User: The target is a putative glycosyltransferase from Shewanella.

Target sequence: MDTSKVAIVIPAFNEAQTIQSVITELQDTVSGIDIIVVDDGSSDDTAANAGAMGITLVSQGTNRGYSEAINRGFSVAAASGQYEYVVTVDADGQHDPQSVFQVIQAAFDGDMDIVIGQRNKPARISEMVFALYFRLKFGIKDPLCGLRLYRLSMFTQYGKFETFDSIGSELMTWALVKGKRYSTVDVNIRGRLDNPRFGSGIKVNLRILKSLWSTISFIRGSKM

Starting binder: SLLATFRSLSPEDQEYAVASFVAALRYGRRKLAGADEEEIEEEIEEILSSAYDGDFDFEEALQ

This is the structural model for those sequences.
Amino acid sequence: MDTSKVAIVIPAFNEAQTIQSVITELQDTVSGIDIIVVDDGSSDDTAANAGAMGITLVSQGTNRGYSEAINRGFSVAAASGQYEYVVTVDADGQHDPQSVFQVIQAAFDGDMDIVIGQRNKPARISEMVFALYFRLKFGIKDPLCGLRLYRLSMFTQYGKFETFDSIGSELMTWALVKGKRYSTVDVNIRGRLDNPRFGSGIKVNLRILKSLWSTISFIRGSKM
Amino acid sequence: SLLATFRSLSPEDQEYAVASFVAALRYGRRKLAGADEEEIEEEIEEILSSAYDGDFDFEEALQ
């Protein structure tokens, strides 16, 4: 397992209190791992705190959202020419670093194109609808988990991480439709998810349902 | 399993999950019928709002 061919991409927005411990835990768990932090226009000390950690820091300048930050991180990784894989990891410390290691190990062991992290429970009740569709269509239990590994050549072949609001699922979905080699890893989420409706509001749940429809339309248009 | 997850929810959260499934079906039907996106969004927001407030009307939402 040559971890020098792997980049971890961490999109970060107002995570000053967690970003340093997230980076430290990943560096300790996966020795010599390269980390790209994309600061998505934070108003707190996120960028300064991350920048002190010997990682590659990229600034969006303003808040542009999760998928644009991931896309920027993928682009930076691709431009280096060094990496075969990218792993997406959230900045909030919920992803157990041992789960990140297991995702990387699964990719090398199986020569996978994509490794999909699967949480035990959805973050929101409306995600259950999204999950049901993916369970029936692909056997995927958790299409919206933020911990995934991607073969970087998939990003360069497809051209972008996300072209419609898929809540970060588009590139994975394209890979599944194209019959790319994939595996799943059950991942540990640290910390308790609050009330599934808490802080979500009607608009966030509407967004999830709209995103599911857009994803279904994308799949049908790709002539599976 | 999704069934086990559903049964572990509170009655209020079960109602919201049902409303979310109904809303997803209505969204799809209305999109296939070529309905206006703004109208669909308003309809879906009403369904989710009624479930969030505990006033979900299953029969009305299916129309």
């Amino acid at each position: 397992m040559d971890t020098s061919k792997v980049a971890i991409v961490i999109p970060a927005f107002n995570e000053a209190q967690t970003i340093q411990s997230v980076i430290t835990e990943l560096q300790d768990t996966v020795s010599g791992i390269d980390i790209i932090v994309v600061d998505d226009g934070s108003s707190d000390d996120t960028a300064a705190n991350a920048g002190a950690m010997g990682i590659t820091l990229v600034s969006q300048g303003t808040n542009r959202g999760y998928s644009e930050a991931i896309n920027r991180g993928f682009s930076v990784a691709a431009a280096s020419g060094q990496y075969e894989y990218v792993v997406t990891v959230d900045a909030d410390g919920q992803h157990d670093p041992q789960s990140v290691f297991q995702v990387i190990q699964a990719a090398f062991d199986g020569d996978m194109d994509i490794v999909i992290g699967q949480r035990n429970k959805p973050a929101r009740i409306s995600e259950m609808v999204f999950a049901l569709y993916f369970r029936l269509k692909f056997g995927i239990k958790d299409p919206l988990c933020g911990l995934r590994l991607y073969r970087l050549s998939m990003f360069t072949q497809y051209g972008k991480f996300e072209t419609f609001d898929s809540i970060g699922s588009e590139l994975m979905t394209w890979a599944l439709v194209k019959g790319k080699r994939y595996s799943t890893v059950d991942v540990n989420i640290r910390g308790r998810l609050d009330n599934p409706r808490f802080g979500s509001g009607i608009k966030v749940n509407l967004r999830i349902l709209k995103s599911l429809w857009s994803t279904i339309s994308f799949i049908r248009g790709s002539k599976m | 399993s999704l069934l086990a997850t559903f049964r572990s929810l509170s009655p209020e959260d079960q109602e919201y999950a049902v409303a979310s499934f109904v809303a997803a079906l209505r969204y799809g039907r209305r999109k296939l019928a070529g309905a206006d996106e703004e109208e669909i969004e308003e309809e879906i927001e009403e369904i989710l709002s009624s479930a969030y407030d505990g006033d979900f009307d299953f029969e009305e939402a299916l129309q």

All structures and binding effects here are computed, not measured.

Is there any binding benefit from F21E, in the binder's second helix?

Model: None; it's a predicted liability. F21 rests against the target's M128, V129 and L132, whereas glutamate keeps only V129. A charged side chain probably suits this greasy patch poorly. The starting design remains the running best.

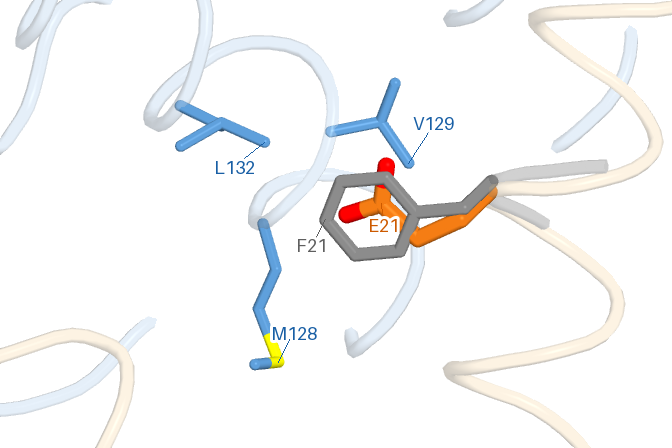
F21E beside target M128, V129 and L132, with the old side chain gray, the new one orange and target residues blue. Throughout, dashed lines are the polar contacts of just the one model drawn; a bond that most other predictions lack is treated as absent in the text.

User: What verdict would you give Y16F, in the same helix?

Model: Strongly unfavourable; predicted binding drops sharply. Y16 packs against the target's I125, R197 and N205 and hydrogen-bonds to N205. Phenylalanine lacks only the hydroxyl, yet the variant has no reliable docking position, suggesting that this bond helps anchor the binder.

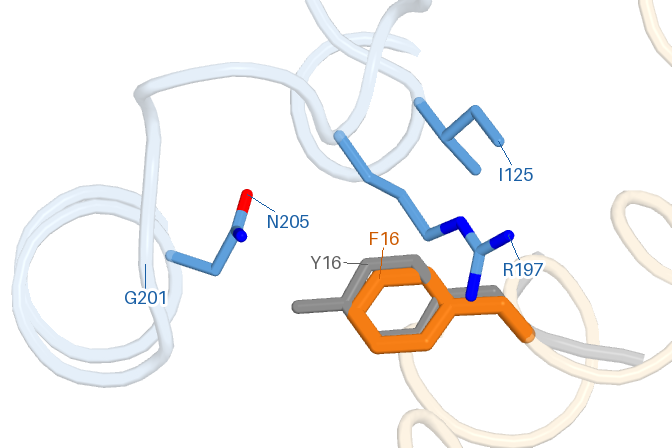
Y16F, overlaid on the earlier pose, near target I125, R197 and N205.

User: Does A51N, in the third helix, render the binder less effective?

Model: Yes, it's predicted to be less effective. A51 only grazes the target's R197, and with asparagine the binder's placement becomes uncertain. So faint a contact doesn't explain the loss.

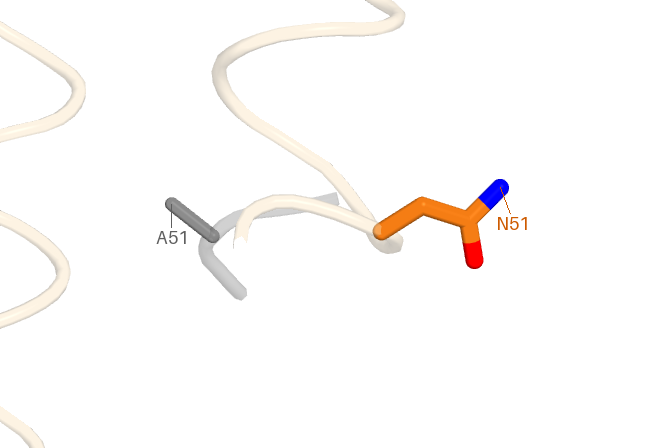
A51N overlaid on the earlier pose, with no target residue close enough to draw.

User: In which direction do G28R and E41Q together push binding?

Model: Steeply downward, as modelled, with no dependable bound arrangement. G28, in the second helix, just brushes the target's W213. E41, in the third, lies against target L206 and forms a salt bridge with K210. Arginine may crowd the tryptophan, and glutamine gives up the charge pairing, but their effects can't be separated.

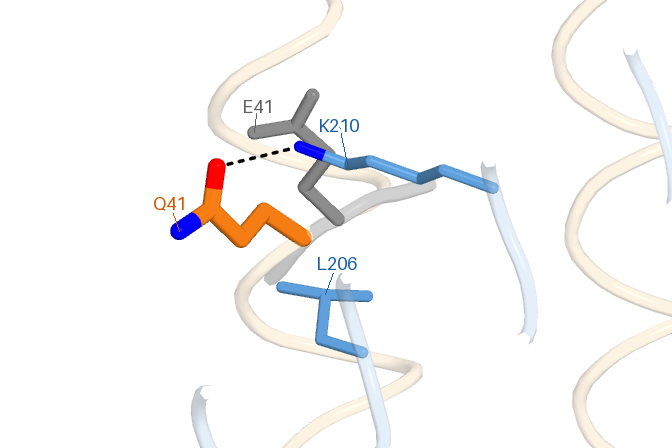
E41Q beside target L206 and K210.

User: Does D13M bring any binding benefit?

Model: No, it's an expected liability. D13, early in the second helix, sits against the target's I125. Methionine might seem a natural partner for isoleucine, but the variant doesn't dock convincingly, and the contacts leave the reason open.

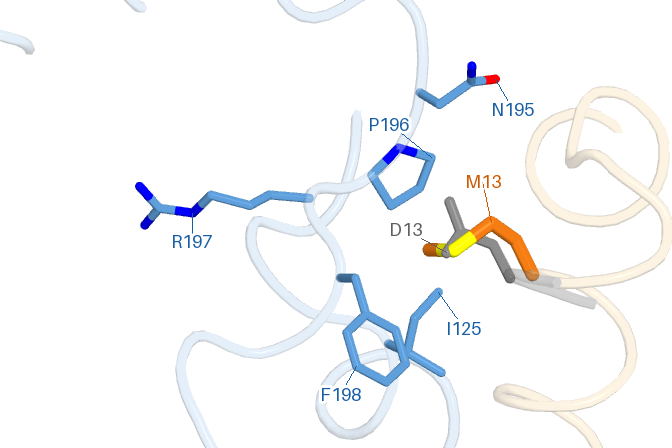
D13M near target I125, P196, R197 and F198.

User: What's your verdict on F6Q with A23L?

Model: Very unfavourable; computed binding falls a long way. F6, in the first helix, lightly touches the target's M128, and A23, in the second, skims target L209. No trustworthy pose emerges. Losing the ring could loosen the binder's fold, or leucine could be too bulky.

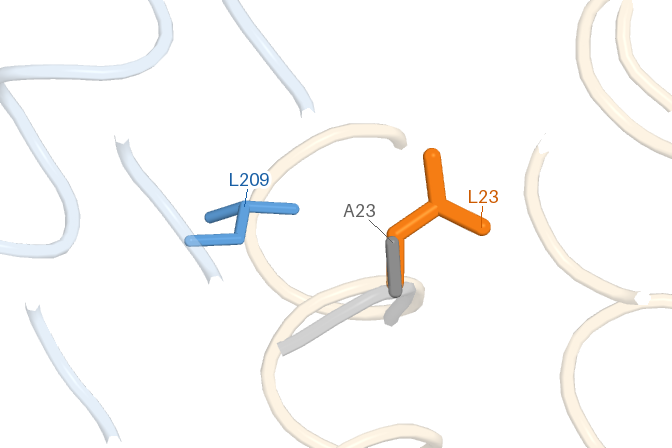
A23L, overlaid on the earlier pose, next to target L209.

User: Do A24Q and I44L make the binder less effective?

Model: No; it's predicted to be about equally effective. A24, in the second helix, scarcely reaches the target's V129 and L209. Glutamine packs against both, adds L212 and hydrogen-bonds to L209's backbone. In the third helix, leucine keeps I44's contact with target L206, and binder E37 gains a salt bridge to target K210. Burying a polar amide may offset these gains. The starting design is still the running best.

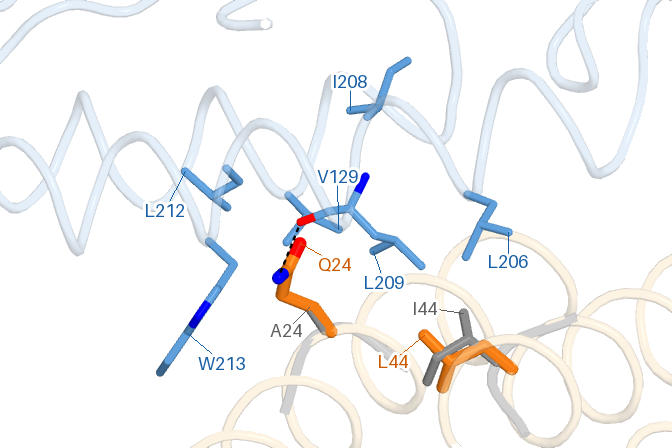
A24Q and I44L among target V129, L206, L209 and L212.

User: Which way do E12S and L32R, both in the second helix, push binding?

Model: Nowhere much; predicted binding stays put. Serine loses E12's marginal contact with the target's R197. Arginine leans on target W213 as L32 does, though it brings positive charge near R220. The pair seems tolerated, but isn't kept.

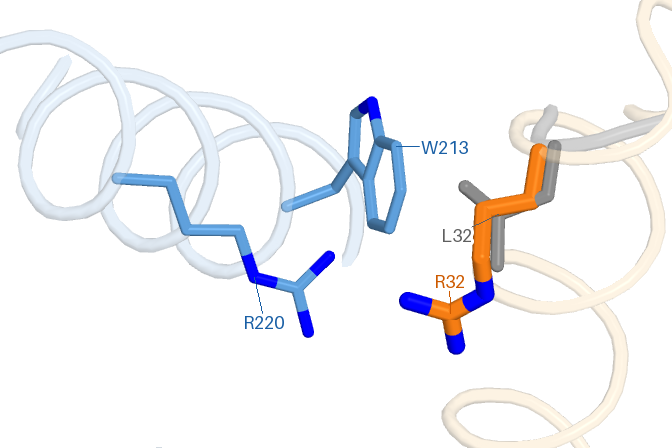
L32R beside target W213 and R220.

User: Any binding benefit from Y27M?

Model: Yes, a predicted benefit. Y27, in the second helix, packs against the target's K210 and W213. Methionine keeps both and adds L209, perhaps because a flexible chain fits better than a rigid ring. Binder A24 gains a backbone hydrogen bond to W213, while binder Y16 and L32 lose touch with target R197 and W213, respectively. This variant becomes the running best.

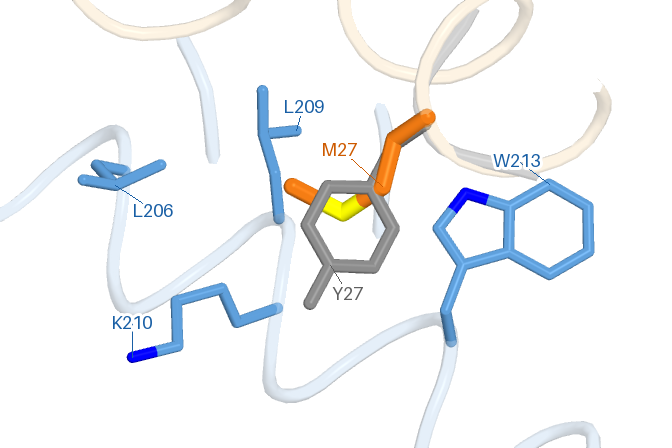
Y27M among target L206, L209, K210 and W213.

User: How would you judge A24F on that background?

Model: Favourable; modelled binding goes up. In place of A24's backbone hydrogen bond, phenylalanine nestles among the target's V129, L209, L212, W213 and I216. It appears to fill a hydrophobic pocket that alanine leaves empty and that polar glutamine suits less well. Binder L32 regains target W213 and binder E45 reaches target I202, although binder T5 and M27 slip off target M128 and W213, respectively. A24F joins Y27M in the running best.

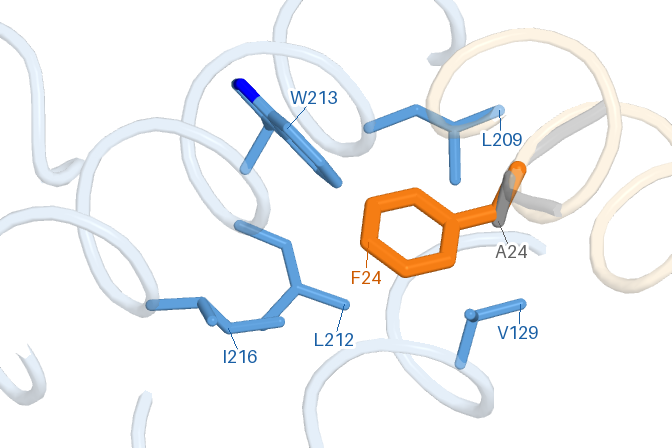
A24F surrounded by target V129, L209, L212, W213 and I216.

User: Do E12Q and F24Y render the binder less effective?

Model: Yes, less effective in the prediction. Glutamine drops E12's slight contact with the target's R197, and tyrosine keeps F24's partners except target I216. An extra hydroxyl in an oily pocket is a plausible cause, though E12Q may contribute.

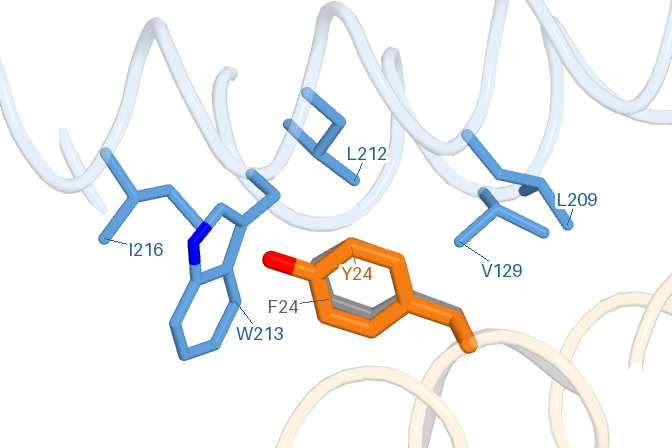
F24Y among target V129, L209, L212, W213 and I216.

User: In which direction does L25P move binding?

Model: Far downward, by prediction. L25 makes no consistent contact with the target, yet the variant has no credible bound pose. Proline breaks backbone hydrogen bonding, so it probably distorts the second helix, which carries much of the interface.

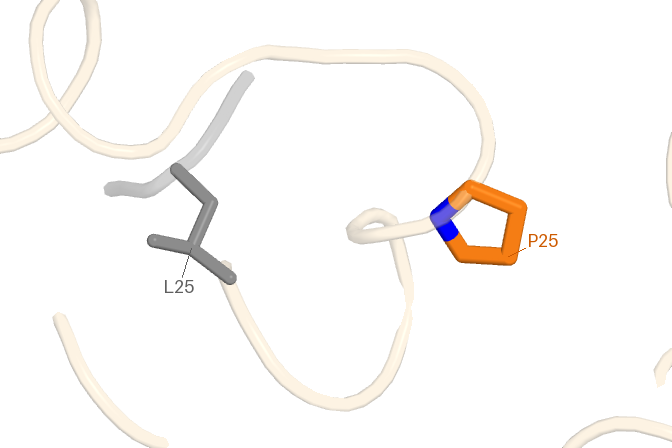
L25P overlaid on the earlier pose, with no target residue near enough to show.

User: Is there any benefit from T5D with Y52L?

Model: Yes, a computed benefit. In the first helix, T5 only brushes the target's N120 and P122, whereas aspartate packs against P122 and hydrogen-bonds to A123's backbone. In the third, Y52 now rests on target F198, and leucine switches to I202. Binder L9 gains target I125, while binder F6 and Y16 lose target M128 and F198, respectively. The new hydrogen bond and the nonpolar pairing could each help, so neither mutation gets sole credit. Both enter the running best.

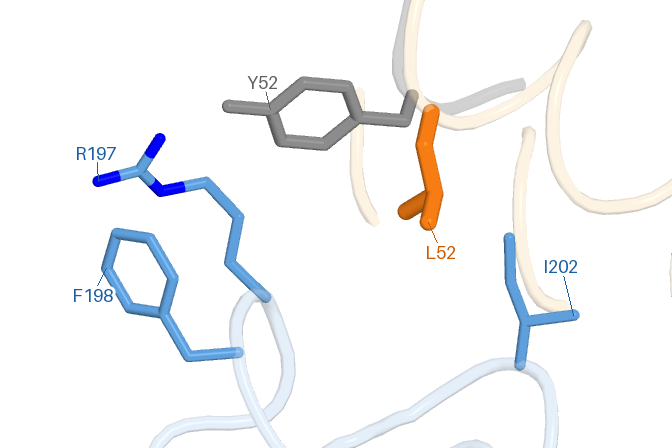
Y52L near target R197, F198 and I202.

User: What verdict do Y16S and M27A get?

Model: Highly unfavourable; expected binding plunges, and the docking becomes unreliable. Y16 lies against the target's I125 and hydrogen-bonds to N205, while M27 covers target L209 and K210. Serine has a hydroxyl but probably lacks the reach, and alanine offers little packing. Either could be responsible.

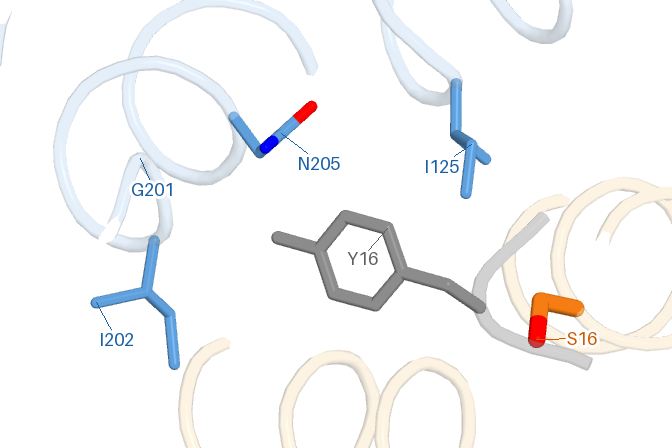
Y16S near target I125, I202 and N205.

User: Does L2I, in the first helix, leave the binder less effective?

Model: No; it's modelled as about equally effective. L2 touches the target's M128, A131 and L132, and isoleucine touches L132 and R135. This edge seems to accept either hydrophobic shape. The running best keeps leucine.

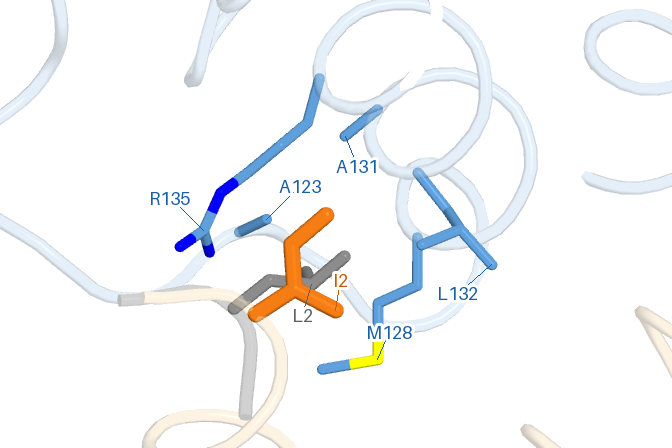
L2I beside target M128, A131, L132 and R135.

User: Which design is best overall, and what does this target want?

Model: The best carries T5D, A24F, Y27M and Y52L. It has a confidently modelled interface and is predicted to bind far better than the start.

Final binder: SLLADFRSLSPEDQEYAVASFVAFLRMGRRKLAGADEEEIEEEIEEILSSALDGDFDFEEALQ

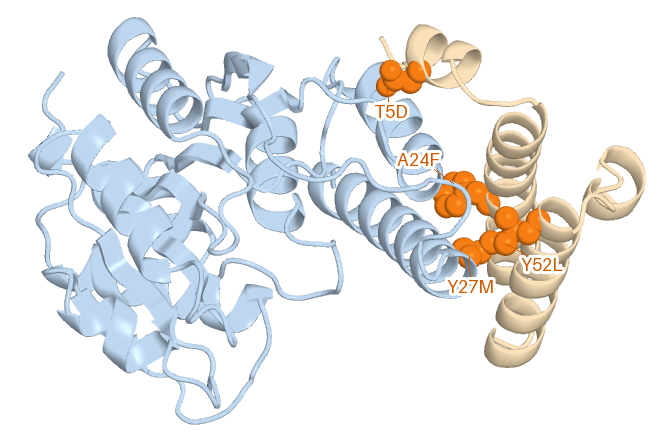
The final complex, with the target pale blue, the binder pale orange and side chains that differ from the start as orange spheres.

The predictions favour a largely hydrophobic second helix. Binder F24 fills the target pocket between V129, L209, L212, W213 and I216, binder F21 covers target V129 and L132, and flexible M27 lies across target L209 and K210. From the third helix, aliphatic I44, L48 and L52 line the target's I202 and L206.

Polar anchors are favoured around that core: binder Y16, with its hydroxyl, at target N205, and binder D13 beside target I125. Binder D5 bonds to the target's A123 backbone and binder E41 pairs with target K210, though neither is changed on its own. Binder positions 2, 32 and 44 look more forgiving.

The predictions argue against glutamate at binder position 21, phenylalanine at 16, methionine at 13, asparagine at 51 and proline within the second helix. With less certainty, they also discourage polar groups at 24 and extra bulk at 23 or 28.